The target is a DUF5605 domain-containing protein.

Target sequence: MPDGRIDPLPSDWDAPWGGSGGVQLVYFGFNRPRFRTIVRDPADEWIVDVVDTWGMTVTRVPGVFSGSFRVELPARQFMAIRLTKVLS

Starting antibody Fv, with its heavy (H:) and light (L:) chains each numbered sequentially: VH: EVQLVESGGGVVQPGGSLRLSCAASGFTFSDYHMHWVRQAPGKGLEWVSVILAGSGETYYADSVKGRFSISRDDSKNSLYLQMNSLRTEDTALYYCAKAKKYKDSSGSVNWYVMDVWGQGTTVTVSS VL: QSVLTQPPSASGTPGQRVTISCSGSSSNIGSYPVNWYQQLPGTAPKLLIYSNNKRPSGVPDRFSGSKSGTSASLAISGLQSEDEADYYCAADSEPFITVFGGGTKLTVL

All structures and outcomes here are computed predictions, untested by experiment.

With L:Phe96Tyr, the antibody is predicted to grip the target far worse. In the parent, the best design so far, this CDR-L3 phenylalanine rests against target Val64 and Val86. The mutant cannot be placed reliably on the target, possibly because its added hydroxyl is costly to bury between nonpolar side chains.

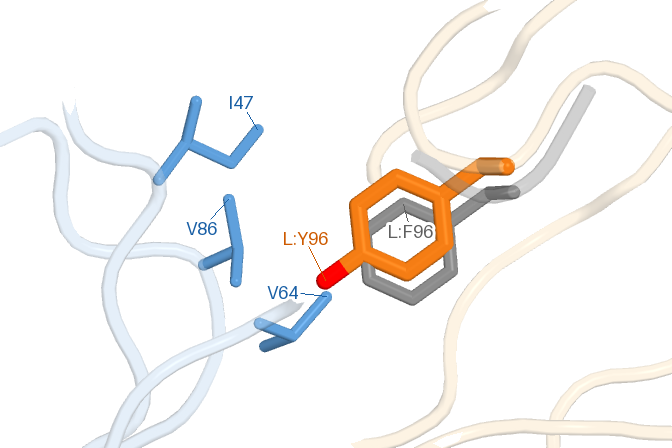
L:Phe96Tyr overlaid on the parent's pose, with the old side chain gray, the new one orange, and target Ile47, Val64 and Val86 blue. Here and below, any dashes link polar atoms that lie close in one sampled model; the text counts only contacts that most of the models share.

There is reason to expect that H:Ala53Arg/H:Val109Thr makes binding stronger. In CDR-H2, alanine only grazes target Leu87, while the longer arginine also brushes Ala43, Glu45 and Ser88. In CDR-H3, threonine keeps valine's packing against target Phe65 but not Gly63. Elsewhere, H:Asn110 gains a hydrogen bond to the target's Val64 backbone, and L:Pro95 leaves target Arg60. Neither mutation can be credited alone, and both pass into the new parent.

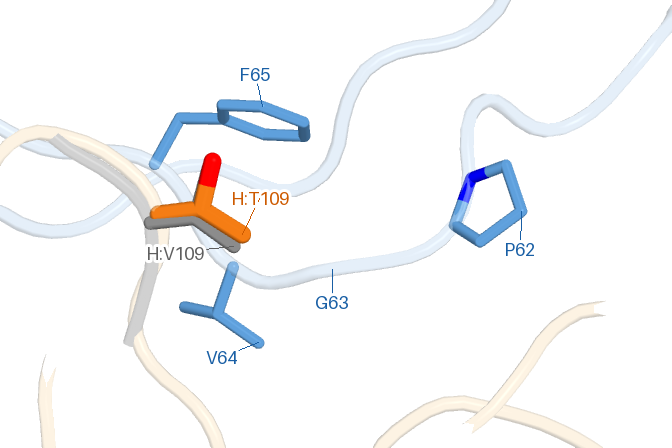
H:Val109Thr beside target Pro62, Gly63, Val64 and Phe65.

In the H:Ser55Asp/H:Ser108Lys mutant, the modelled interaction is greatly weakened. The parent's H:Ser55 touches target Leu87 and hydrogen-bonds to its backbone, while H:Ser108 pairs backbone to backbone with target Ser66 and lies against Phe69. No dependable pose emerges for the mutant. Either site may resist a larger, charged residue, but their effects cannot be separated.

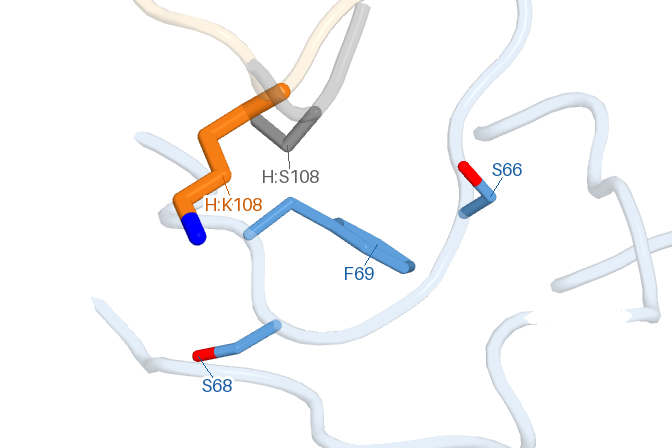
H:Ser108Lys near target Ser66, Ser68 and Phe69.

With H:Arg53Tyr, the predicted grip is worse. Tyrosine still skims target Glu45 and Leu87 but misses Ala43 and Ser88. All these contacts are faint, so the cost may lie more in removing a positive charge near the acidic Glu45.

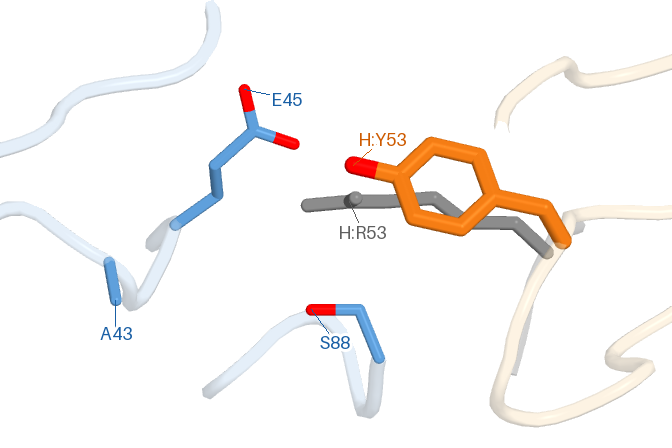
H:Arg53Tyr with target Ala43, Glu45 and Ser88.

H:Arg53Leu is expected to make binding weaker. Leucine keeps only glancing contact with target Leu87 and Ser88, and H:Asn110 loses its added bond to the target's Val64 backbone. Like tyrosine, leucine seems to give up the charge without supplying firm packing in return.

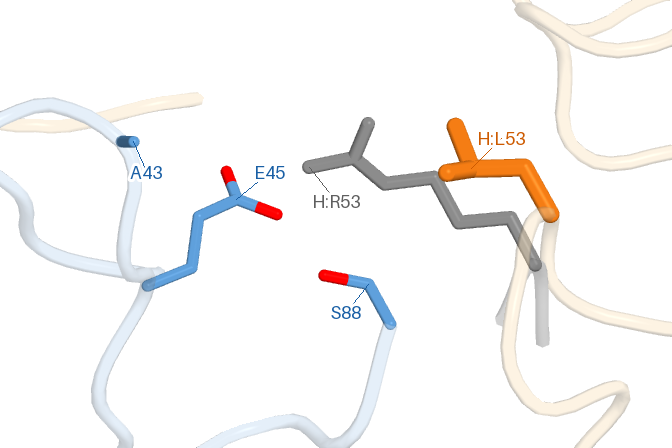
H:Arg53Leu with target Ala43, Glu45 and Ser88.

In the H:Trp111Val mutant, the computed interaction is roughly preserved. Tryptophan lies against target Pro62 and Gly63, whereas valine finds no lasting contact. H:Lys101 loses its salt bridge to target Glu45, and H:Asn110 loses packing and a hydrogen bond at target Val64. Perhaps in compensation, L:Tyr32 bonds to the target's Gly63 backbone and L:Pro95 meets its Val64. With no clear gain, the parent stays.

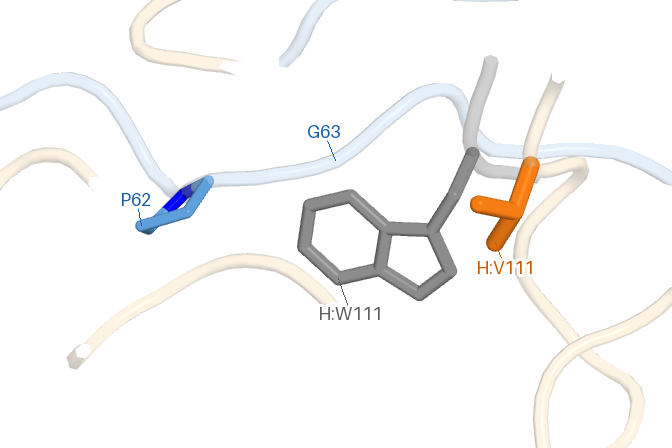
H:Trp111Val beside target Pro62 and Gly63.

With L:Glu94Leu, the antibody is predicted to hold the target less well. This CDR-L3 glutamate forms a salt bridge with target Arg60, which leucine merely brushes. A hydrocarbon side chain cannot replace the attraction between opposite charges, which probably explains the loss.

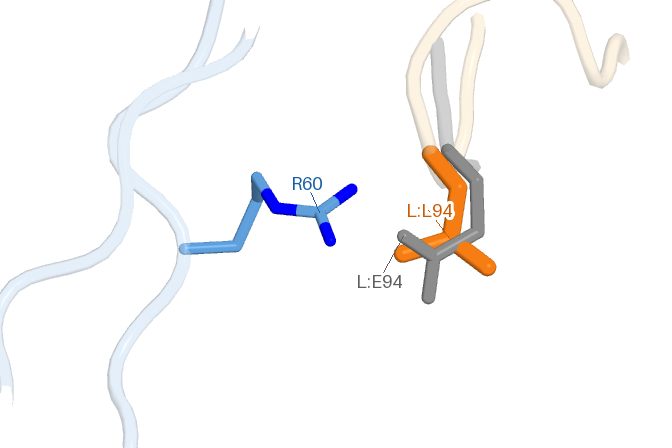
L:Glu94Leu next to target Arg60.

There is reason to expect that H:Arg53Leu/H:Ser55Tyr makes binding neither stronger nor weaker. Tyrosine gives up serine's hydrogen bond to the target's Leu87 backbone but lies against both Leu87 and Ser88. Leucine now settles on target Ser88, and H:Thr109 reaches target Gly63. Since H:Arg53Leu alone is unfavorable, the tyrosine appears to offset it, plausibly through this added packing. Neither mutation is kept.

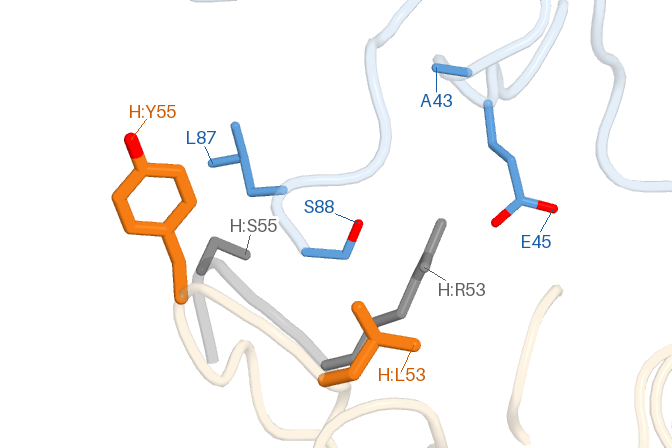
H:Arg53Leu/H:Ser55Tyr with target Ala43, Glu45, Leu87 and Ser88.

In the H:Ser55Gly/H:Tyr112Phe mutant, the predicted interaction is much weaker. The parent's H:Tyr112 hydrogen-bonds to target Glu45 and leans on Val64, while H:Ser55 bonds to the target's Leu87 backbone. Each mutation removes a hydroxyl, so lost hydrogen bonds are a reasonable guess. The mutant has no trustworthy pose, however, and either change could be responsible.

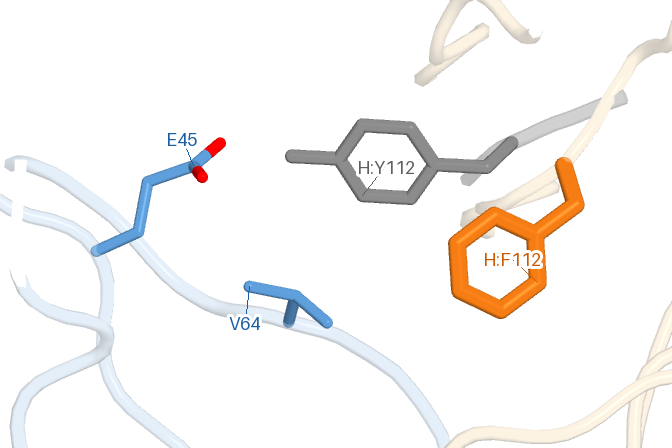
H:Tyr112Phe overlaid on the parent's pose, near target Glu45 and Val64.

With H:Glu57Leu, the antibody is predicted to grip the target better. The CDR-H2 glutamate hardly reaches target Val86, whereas leucine packs against it, and a nonpolar partner likely suits that valine better than a charged one. Nearby, H:Arg53 settles onto target Leu87 and H:Ser55 bonds to the target's Val86 backbone, although H:Asn110 loses its bond to target Glu45. This mutant becomes the parent.

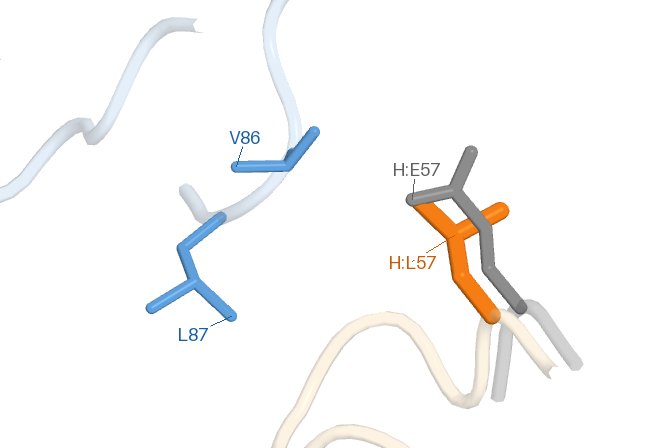
H:Glu57Leu beside target Val86 and Leu87.

L:Pro95Glu can be expected to make binding stronger. Proline rests only on target Ile47. Glutamate keeps that contact, extends along Arg60, Gly63 and Val64, forms a salt bridge with Arg60 and hydrogen-bonds to the Gly63 backbone. H:Thr109 also regains target Gly63. The benefit probably comes from a side chain whose length and charge both match its surroundings, and the mutation is carried forward.

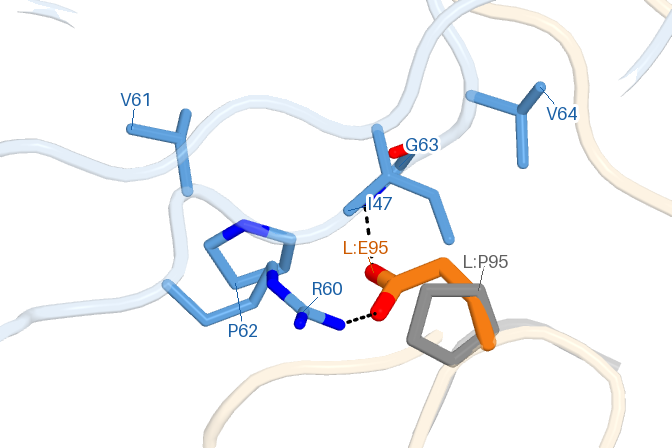
L:Pro95Glu with target Ile47 and the stretch from Arg60 to Val64.

In the H:Thr109Phe/L:Tyr32Val mutant, the modelled interaction is severely weakened. In the parent, H:Thr109 fits against target Gly63 and Phe65, and L:Tyr32 of CDR-L1 covers target Pro62. The mutant's placement is uncertain. Crowding by phenylalanine, loss of the tyrosine ring, or both could be the cause.

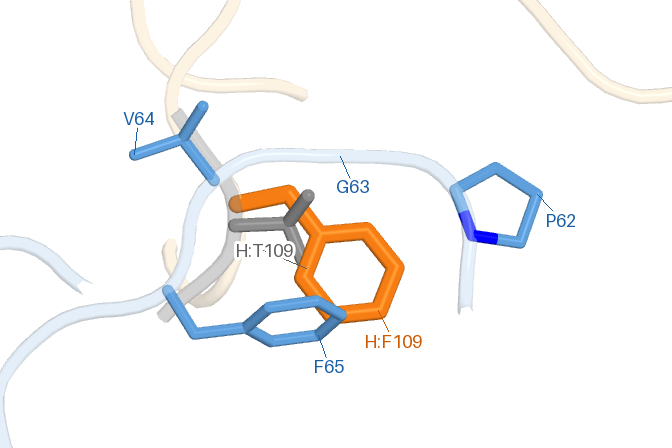
H:Thr109Phe beside target Pro62, Gly63, Val64 and Phe65.

With H:Asn110Phe, the computed grip is worse. Phenylalanine keeps the backbone pairing with target Val64 and packs against Val64 and Ser66, but cannot make asparagine's side-chain hydrogen bonds to Ser66 and the Val64 backbone. H:Lys103 also loses its bond to target Ser66, and L:Glu95 slips off target Val64. Packing seems a poor substitute for this polar network.

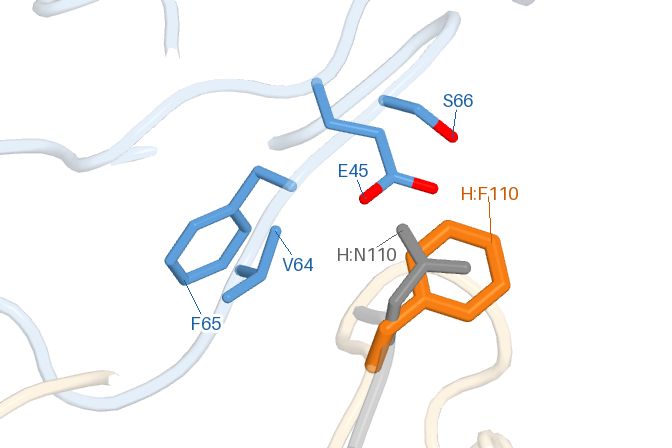
H:Asn110Phe among target Glu45, Val64, Phe65 and Ser66.

There is reason to expect that H:Leu57Phe/L:Glu95Phe makes binding far weaker. H:Phe57 still meets target Val86 and adds Ser20. L:Phe95 only grazes target Arg60, giving up glutamate's salt bridge, hydrogen bond and broad packing, though L:Glu94 now leans on that arginine. The contacts point toward the light-chain mutation, but neither is tested alone.

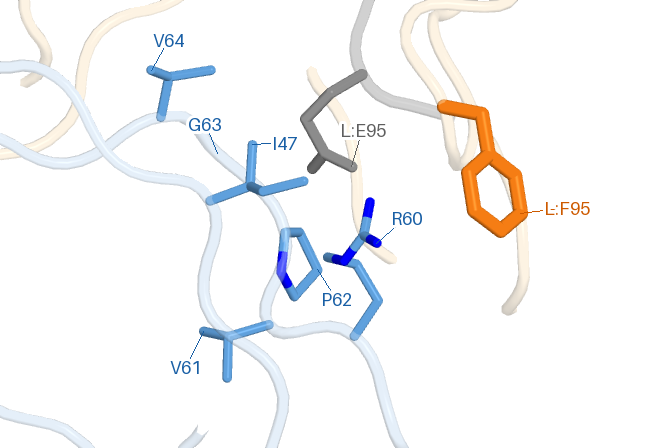
L:Glu95Phe with target Ile47 and the stretch from Arg60 to Val64.

In the H:Asn110Arg mutant, the predicted interaction is weakened. Arginine retains backbone pairing and packing with target Val64, yet asparagine's side-chain hydrogen bonds disappear, as does the bond from H:Lys103 to target Ser66. Polarity alone is apparently not enough, and the short amide may be what positions the bonding groups.

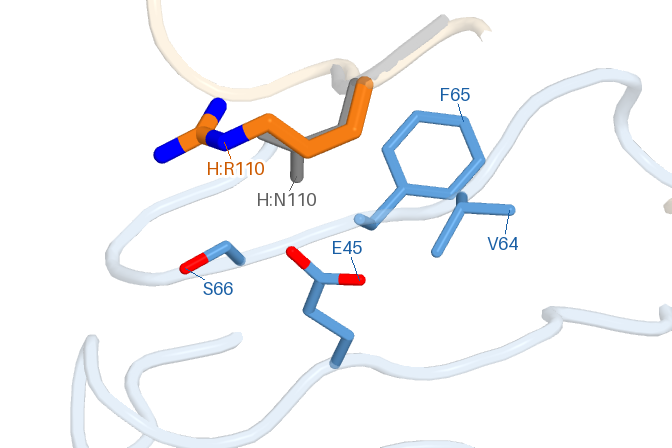
H:Asn110Arg among target Glu45, Val64, Phe65 and Ser66.

With L:Phe96Val, the antibody is predicted to hold the target far less well. No reliable pose is found, but valine is presumably too short to span target Val64 and Val86 as phenylalanine does. Together with the tyrosine result, this suggests a site that needs both size and a nonpolar surface.

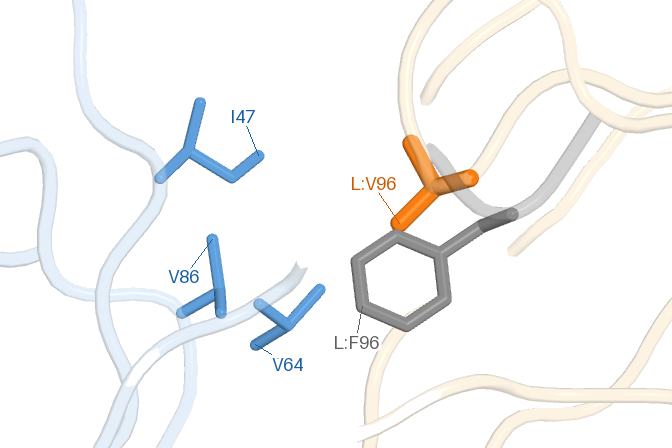
L:Phe96Val near target Ile47, Val64 and Val86.

H:Trp111Ile is expected to make binding weaker. Like valine, isoleucine loses tryptophan's hold on target Pro62 and Gly63. H:Asn110 and H:Tyr112 both give up contacts with target Val64 and gain others with Glu45. The light-chain gains seen with valine are absent, which may matter, though the contacts do not explain why such similar residues differ.

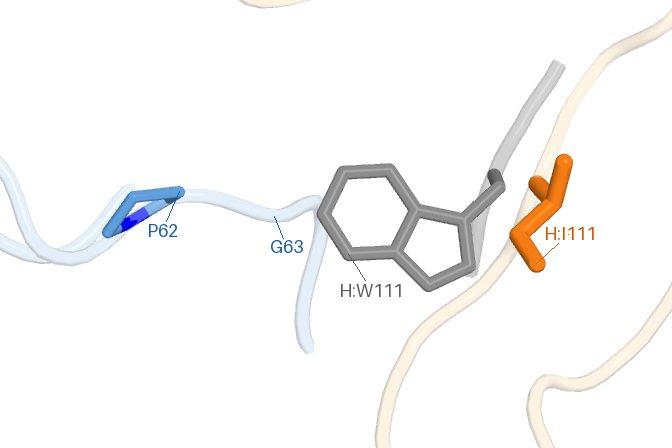
H:Trp111Ile beside target Pro62 and Gly63.

The best design overall carries H:Ala53Arg/H:Glu57Leu/H:Val109Thr/L:Pro95Glu. It is predicted to bind far better than the starting antibody, with a confidently modelled interface.

Final sequence: VH: EVQLVESGGGVVQPGGSLRLSCAASGFTFSDYHMHWVRQAPGKGLEWVSVILRGSGLTYYADSVKGRFSISRDDSKNSLYLQMNSLRTEDTALYYCAKAKKYKDSSGSTNWYVMDVWGQGTTVTVSS VL: QSVLTQPPSASGTPGQRVTISCSGSSSNIGSYPVNWYQQLPGTAPKLLIYSNNKRPSGVPDRFSGSKSGTSASLAISGLQSEDEADYYCAADSEEFITVFGGGTKLTVL

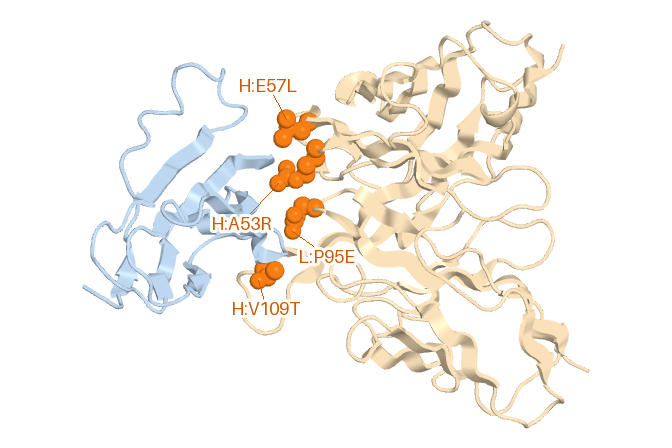
The final complex, with the target pale blue, the antibody pale orange and the mutated side chains as orange spheres.

The predictions favor a binder whose CDR-H3 follows the target from Pro62 to Ser66, with backbone pairing through H:Ser108 and H:Asn110 and a compact residue such as H:Thr109 between them. Asparagine is preferred at H:110 over phenylalanine or arginine. H:Lys101 and H:Tyr112 give target Glu45 a charge partner and a hydroxyl, while L:Tyr32 and H:Trp111 cover target Pro62, although valine is tolerated at H:111.

Around this core, the predictions favor glutamates at L:94 and L:95 facing target Arg60, phenylalanine at L:96 across target Val64 and Val86, and leucine at H:57 against that same Val86. Arginine suits H:53, where leucine matches it only alongside H:Tyr55. The changes to avoid are replacing the salt-bridging glutamates with nonpolar residues, enlarging H:Asn110, and shrinking L:Phe96 or adding a hydroxyl to it.